Engineer: How does a small helical binder cover a surface where greasy side chains sit among charged ones? That is the problem at this site on ribosomal RNA large subunit methyltransferase H from Bacteroidota.

The target sequence is: MIELWTIGKPKFTFINEGEQEFVRRIRHYSKFSVESIEVKMSSRKNMSSSDVKLAEAEVIFKRLGDKKTLILLDERGKRYDSISFANKIEHWQVNAREGLVFLIGGAYGFDEALYSRAHDKVSLSDLTFSHQLIRLIFLEQLYRAHTILRGEKYHNP

The starting minibinder, 66 residues long, is: SEELREIAIVVSDLERMLEKSGGKMDGMIRFLSQVLYRKIKRLYPPEDLEPFLKRLERIREEIRRR

In silico complex, binder last:
């Protein structure tokens, strides 16, 4: 099973139809879910960025458990072309016995504990994107990876 | 109009991707532009949104020329 987790909920829904189409296509190939994880902080306005990142990490650790494979979507992660990304997806799926989780961080990025826990880091582009675009870009790239692995035609939406 | 601000951000991101990705992301940029274009056209009345529709059309045209 592959899961995409995003810290925080999207602020707007106008791209939602495009995301749902990719989710539908990915589910043809594998068990897949997309989840938004809310992190409540009762004293948020007095918290440093480090405090926020730590609180987010604690929620992620509780959901993740000990055995799931965690991949961070991070601008400093490794860059892949479409073929090498497809091969990497296959590699992670074979080695992820308890599930494969991709994580998009919150506004401040990731706590060091998440970097230590993560199996790998992936960069989708040299460019910084809005939180909404990162999800859509990942979904498109994951669909493309599956079509490559199966030798099937990529269908433009 | 929080929606207009978010639309403006996404369109600007797509234009920056088109300028700086060197053609590598043209398929994704075209896809994202089409999704956004369809969504904007469903919003009535969209006089405030017409400039964004024109920018998305220019993105598509630019990709065709490359």
């Amino acid at each position: 099973m592959i899961e995409l987790w995003t810290i925080g909920k999207p602020k707007f829904t106008f791209i939602n139809e495009g995301e749902q189409e990719f989710v539908r296509r990915i589910r043809h190939y594998s068990k897949f879910s997309v989840e938004s994880i809310e992190v409540k902080m009762s004293s948020r306005k007095n918290m440093s960025s480090s405090d926020v990142k730590l609180a987010e990490a604690e929620v992620i650790f509780k959901r993740l458990g000990d055995k799931k494979t965690l991949i961070l979507l991070d601008e400093r992660g490794k860059r892949y072309d479409s073929i090498s990304f497809a091969n990497k997806i296959e590699h992670w799926q074979v080695n992820a016995r308890e599930g494969l989780v991709f994580l998009i961080g919150g506004a401040y990025g990731f706590d060091e504990a998440l970097y230590s826990r993560a199996h790998d880091k992936v960069s989708l582009s040299d460019l910084t994107f809005s939180h909404q675009l990162i999800r859509l870009i990942f979904l498109e790239q994951l669909y493309r990876a599956h079509t490559i692995l199966r030798g099937e035609k990529y269908h433009n939406p | 109009s929080e929606e207009l601000r978010e639309i403006a951000i996404v369109v600007s991101d797509l234009e920056r991707m088109l300028e700086k990705s060197g053609g590598k992301m043209d398929g994704m940029i075209r896809f994202l532009s089409q999704v956004l274009y369809r969504k904007i056209k469903r919003l009535y009345p969209p006089e405030d949104l017409e400039p964004f529709l024109k920018r998305l059309e220019r993105i598509r045209e630019e990709i065709r020329r490359r």

Analyst: Every structure and outcome here is a computed prediction, with no experiment to confirm it.

Engineer: On the binder's first helix, Asp13 hydrogen-bonds to target Ser130 and touches Leu133. What does glutamine in place of Asp13 do?

Analyst: It is predicted to be harmless, but no improvement. Glutamine bonds to the target's Thr128 backbone and meets Phe129 and Leu133, apparently an even trade.

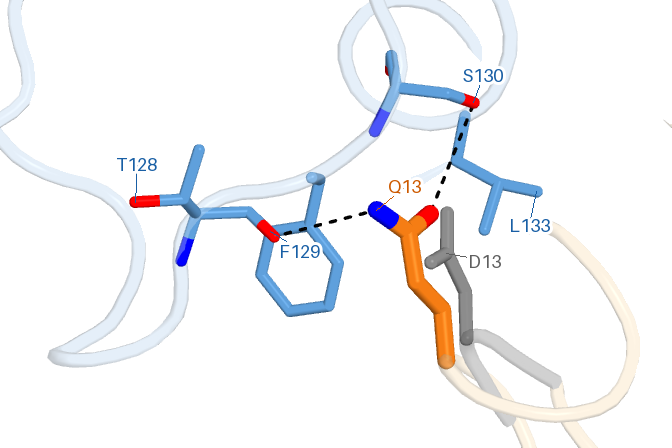
Glutamine (orange) in place of Asp13 (gray), with target Thr128, Phe129, Ser130 and Leu133 in blue. In every panel, a dashed line is a polar contact in that particular model; a bond that most other predictions lack is treated as absent in the text.

Engineer: And methionine in place of Glu6, which lies against target Phe12 and Phe14 from the same helix?

Analyst: The prediction is neutral, so the starting design remains the current lead. Methionine keeps target Phe12 and exchanges Phe14 for Gln132.

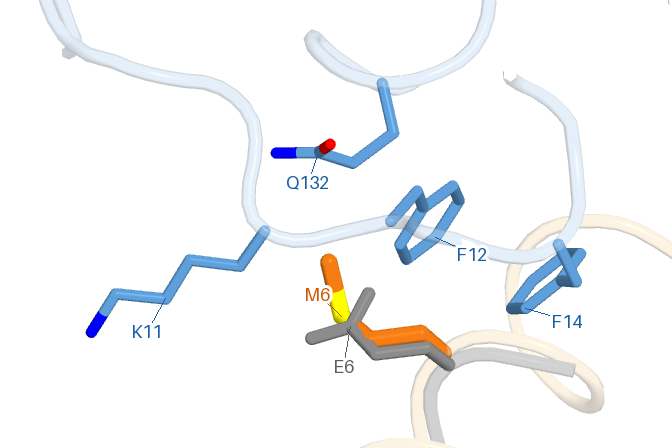
Methionine in place of Glu6, with target Phe12, Phe14 and Gln132.

Engineer: Farther along, binder Met17 rests on target Phe129. What about isoleucine in its place?

Analyst: That is predicted to be very helpful, and becomes the current lead. Isoleucine touches target Leu127 as well as Phe129, and the binder shifts. Its Glu6, Leu14 and Phe31 gain target Gln132, Leu133 and Arg25 respectively, while its Lys39 leaves Phe14. The stiffer, branched side chain probably seats better on this hydrophobic patch.

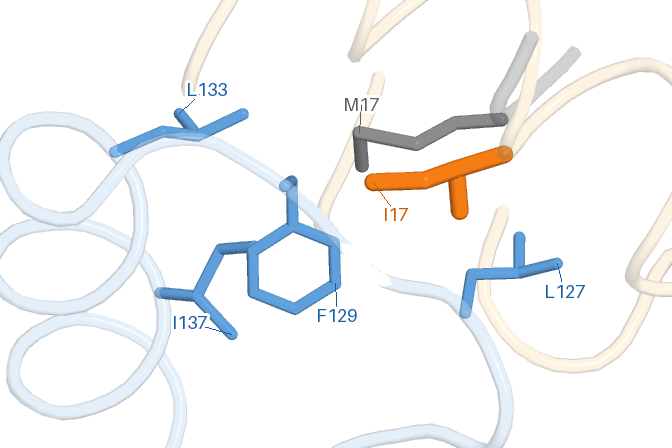
Isoleucine in place of Met17, with target Leu127, Phe129, Leu133 and Ile137.

Engineer: Binder Glu6 now touches target Phe12, Phe14 and Gln132. How does methionine fare in its place?

Analyst: Here it is predicted to be harmful. Methionine loses target Phe14 and the pose moves. Despite new hydrogen bonds elsewhere, binder Leu14 leaves target Leu133, and binder Phe31 leaves Phe22 and Arg25. Since this substitution is neutral in the starting design, the cost may lie in the rearrangement.

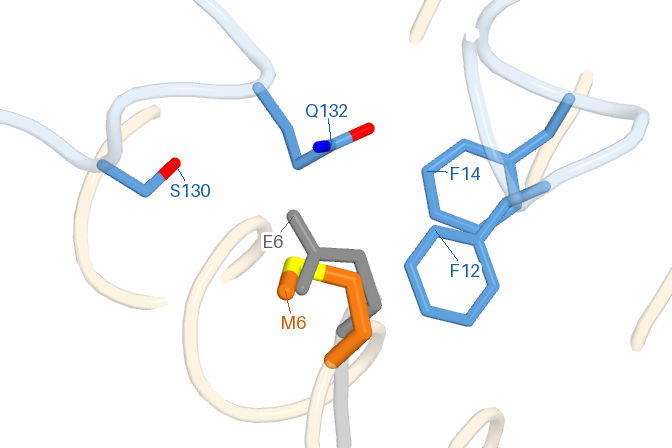
Methionine in place of Glu6, with target Phe12, Phe14, Ser130 and Gln132.

Engineer: What about methionine in place of Leu14, the first-helix residue resting on target Leu133?

Analyst: The predicted harm is large. Methionine still reaches Leu133, but binder Leu32 and Lys39 lose their packing against target Glu140 and Glu21. Leucine's shape may help position the neighbouring helix, though the local contact alone does not explain the result.

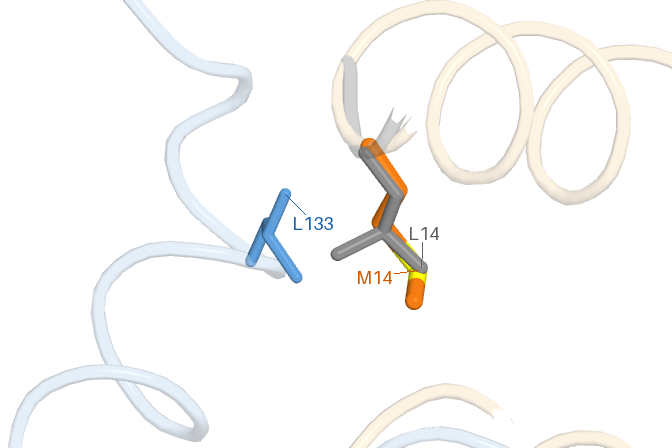
Methionine in place of Leu14, with target Leu133.

Engineer: On the binder's second helix, Leu43 covers target Thr13, Phe14 and Glu17. What happens with asparagine in its place?

Analyst: It comes out as very harmful in the prediction. Asparagine makes no lasting target contact, and binder Leu36 loses target Leu136, although Lys39 regains Phe14. A small polar amide is probably a poor cover for this partly aromatic surface.

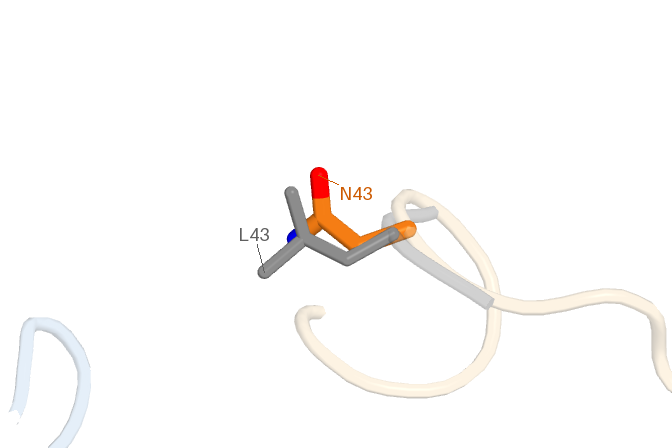
Asparagine in place of Leu43, with the old binder laid onto the new pose and no target residue near enough to draw.

Engineer: One turn back, binder Lys39 touches target Glu17 and forms a salt bridge with Glu21. What about isoleucine in place of Lys39?

Analyst: This is predicted to be helpful, and joins Ile17 in the current lead. Isoleucine lies against target Phe14 and Glu17. Binder Glu3 and Glu6 gain hydrogen bonds and Val10 reaches target Leu133, while a few second-helix contacts lapse. Covering the aromatic ring plausibly outweighs the lost salt bridge.

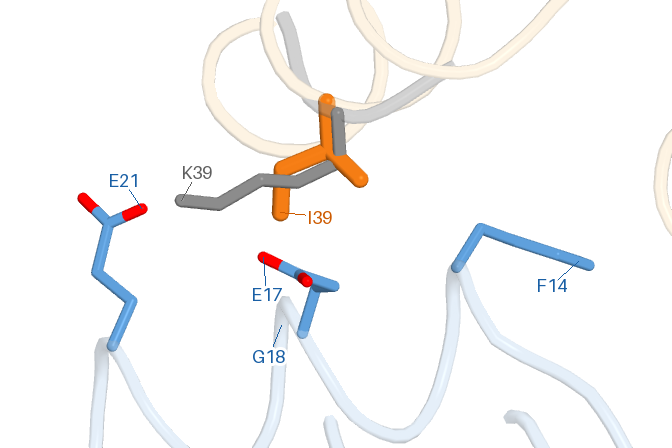
Isoleucine in place of Lys39, with target Phe14, Glu17, Gly18 and Glu21.

Engineer: Binder Glu6 now bonds to target Ser130, besides touching Phe12, Phe14 and Gln132. What does methionine in its place do here?

Analyst: It is predicted to be harmless, and is not kept. Methionine loses the hydrogen bond but holds the other three neighbours. Binder Asp13 picks up a bond to Ser130, which may compensate.

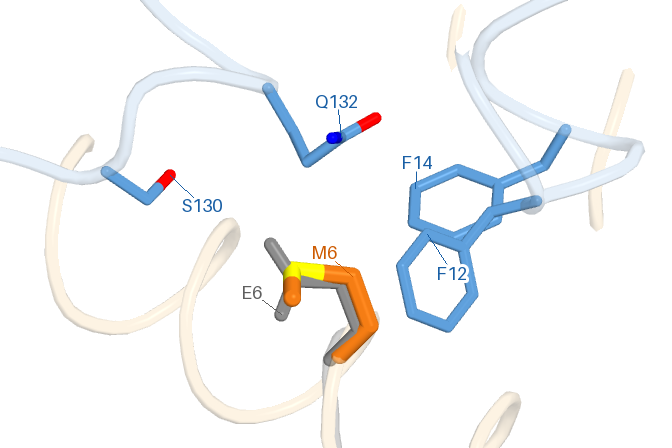
Methionine in place of Glu6, with target Phe12, Phe14, Ser130 and Gln132.

Engineer: And glutamine in place of Asp13, which currently touches target Phe129 and Leu133 and bonds to the Ser130 backbone?

Analyst: No real change is predicted. Glutamine keeps those contacts and adds a bond to the Ser130 side chain, but binder Arg16 loses its bond to target Thr128, perhaps cancelling the gain.

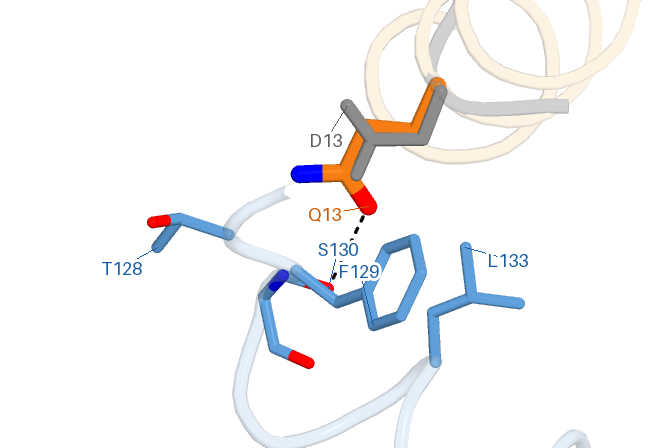
Glutamine in place of Asp13, with target Thr128, Phe129, Ser130 and Leu133.

Engineer: What about glutamine in place of Glu6, removing the charge beside target Ser130 and the two phenylalanines?

Analyst: The modelled effect is neutral. Contacts with target Phe12, Phe14 and Gln132 survive without the Ser130 bond, suggesting that neither that bond nor the charge is essential.

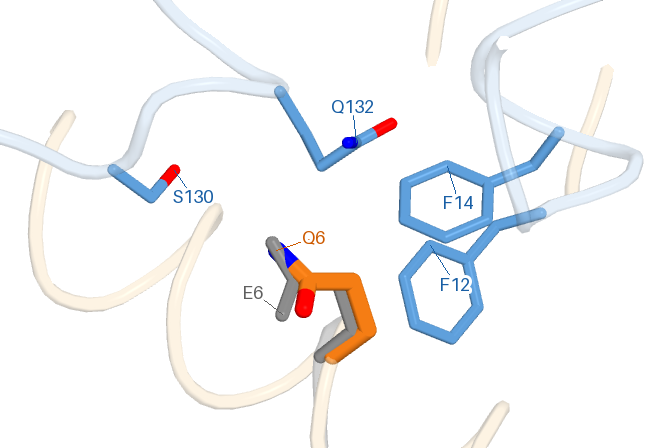
Glutamine in place of Glu6, with target Phe12, Phe14, Ser130 and Gln132.

Engineer: Early in the first helix, binder Glu3 touches target Phe12 and bonds to the Thr13 backbone. How does aspartate do in its place?

Analyst: Shortening it is predicted to be harmless. Aspartate only grazes target Phe12, Thr13 and Phe14, so this edge contact probably contributes little.

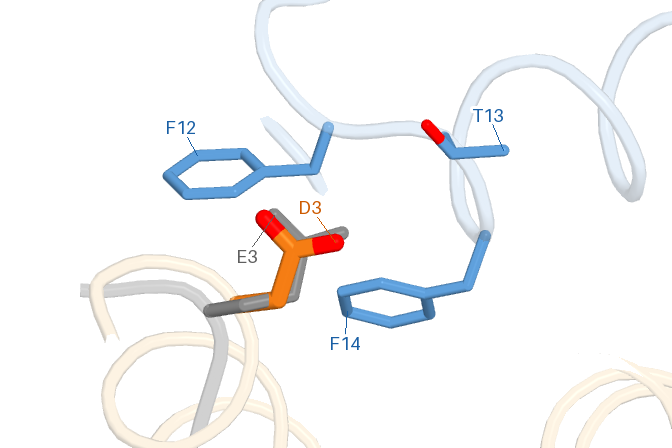
Aspartate in place of Glu3, with target Phe12, Thr13 and Phe14.

Engineer: And aspartate in place of Ala8, a first-helix residue with no stable target contact?

Analyst: The design is predicted to fare about the same. Aspartate also stays clear of the target, which likely explains the tolerance, although binder Glu6 loses its bond to target Ser130.

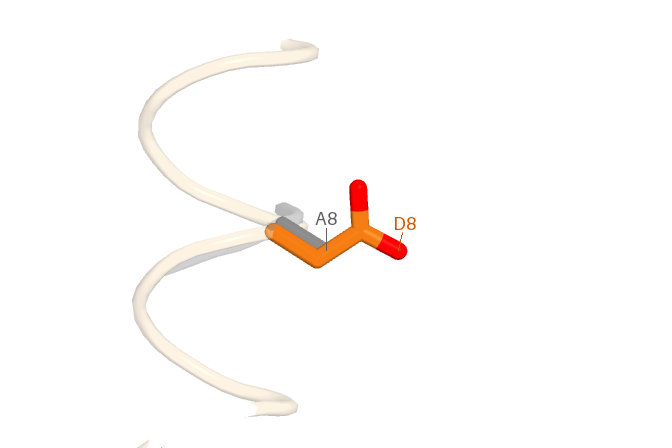
Aspartate in place of Ala8, with no target residue near enough to draw.

Engineer: Binder Arg60, on the third helix, also lacks a regular partner on the target. What about leucine in its place?

Analyst: That too is predicted to be harmless. Leucine finds no partner either, and binder Leu43 regains target Glu17 without evident benefit.

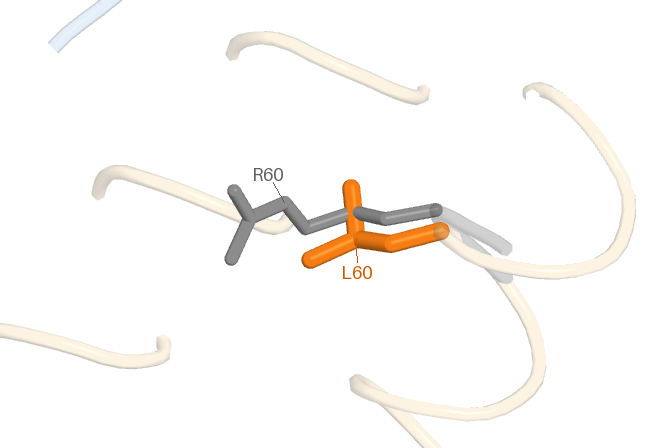
Leucine in place of Arg60, with no target residue in drawing range.

Engineer: On the second helix, binder Arg38 pairs with target Glu21 but sits near the positive Arg25. What does leucine in place of Arg38 do?

Analyst: The prediction is level with the current lead. Leucine makes no persistent contact, and binder Val35 loses target Glu21. Removing an attraction and a repulsion together may balance out.

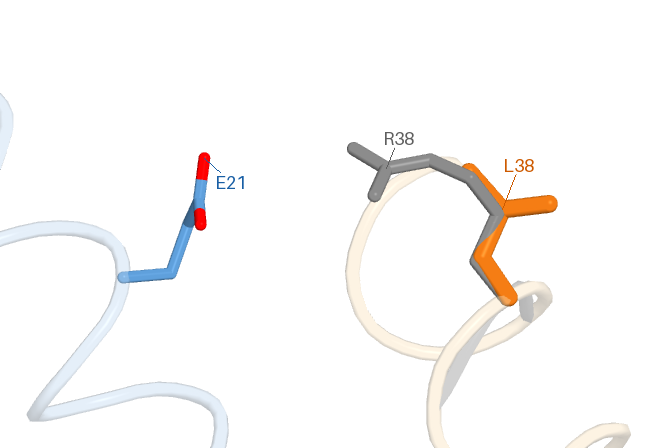
Leucine in place of Arg38, with target Glu21.

Engineer: What about valine in place of Leu43, which now touches target Thr13 and Phe14?

Analyst: Valine is predicted to be harmless, though it keeps only Thr13. Compared with asparagine, this suggests that nonpolar character matters more than reach, but binder Ile39 now covers target Phe14 and may cushion the loss.

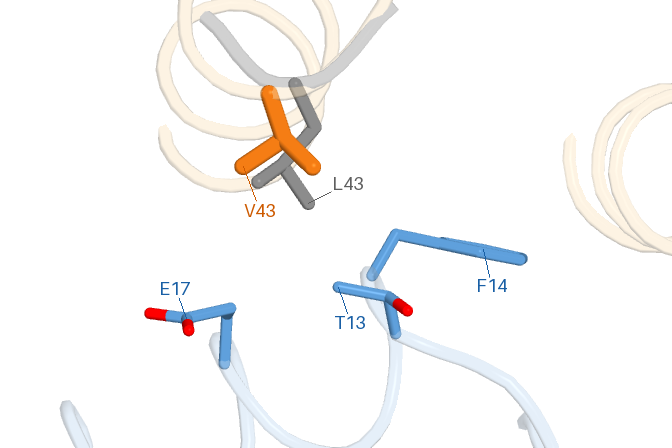
Valine in place of Leu43, with target Thr13, Phe14 and Glu17.

Engineer: Binder Phe31, on the second helix, contacts target Phe22, Arg25, Glu140, Tyr143, Asn156 and Pro157. What happens with glutamate in its place?

Analyst: The substitution is predicted to be helpful, and enters the current lead. Glutamate forms a salt bridge with target Arg25 and lies against Phe22, Glu140 and Tyr154, while binder Leu36 regains Leu136. Pairing with the arginine probably suits this mixed surface better than the ring's broader contact does.

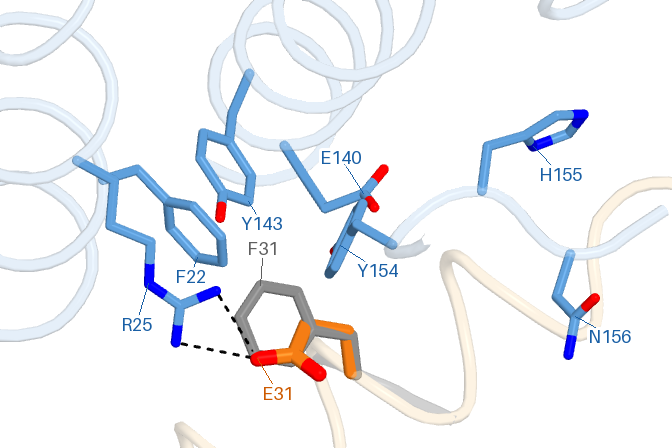
Glutamate in place of Phe31, with target Phe22, Arg25, Glu140, Tyr143 and Tyr154.

Engineer: In this design, binder Glu3 touches target Phe12 and Phe14 and bonds to the Thr13 backbone. What about aspartate in its place?

Analyst: It is predicted to make no real difference, so glutamate stays. Aspartate merely brushes the two rings, and binder Tyr44 loses target Phe14, again suggesting a forgiving edge.

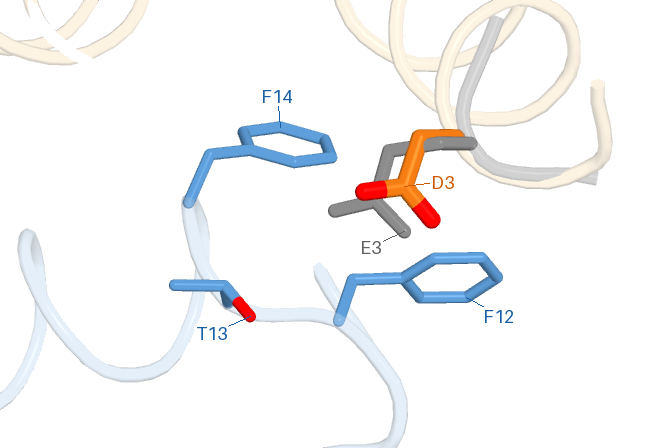
Aspartate in place of Glu3, with target Phe12, Thr13 and Phe14.

Engineer: Which design is best overall?

Analyst: The one with isoleucine in place of Met17, isoleucine in place of Lys39 and glutamate in place of Phe31. It is predicted to be far better than the start, with a confidently modelled interface.

Its sequence is: SEELREIAIVVSDLERILEKSGGKMDGMIRELSQVLYRIIKRLYPPEDLEPFLKRLERIREEIRRR

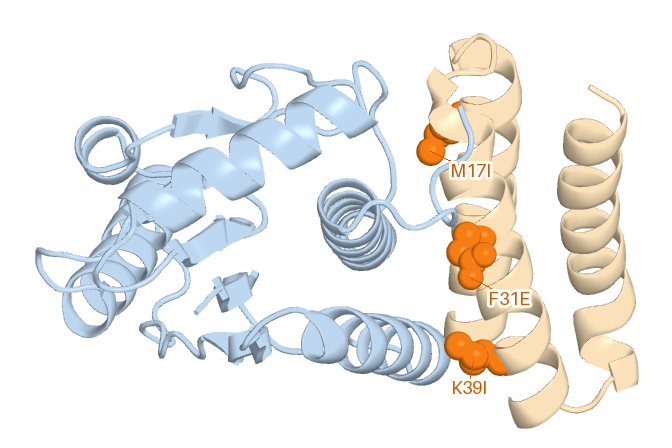
The final complex, with the target pale blue, the binder pale orange and the substituted side chains as orange spheres.

Engineer: So what does this target want from a binder?

Analyst: The predictions favor branched hydrophobic side chains on two helices. On the first, binder Ile17 covers target Leu127 and Phe129, while Val10 and Leu14 meet target Leu133. On the second, binder Leu36, Ile39 and Leu43 gather around target Phe14, and Met28 and Leu32, never varied, lie against target Ile137.

Among polar contacts, they favor glutamate at binder position 31, facing target Arg25, and accept either aspartate or glutamine at position 13, beside target Ser130. Binder positions 3, 8, 38 and 60 tolerate the substitutions tried, while position 6 depends on the surrounding design. The predictions argue against methionine at 14 or 17 and asparagine at 43, and against keeping a salt bridge at 39 when a hydrophobic side chain can cover the target's Phe14 instead.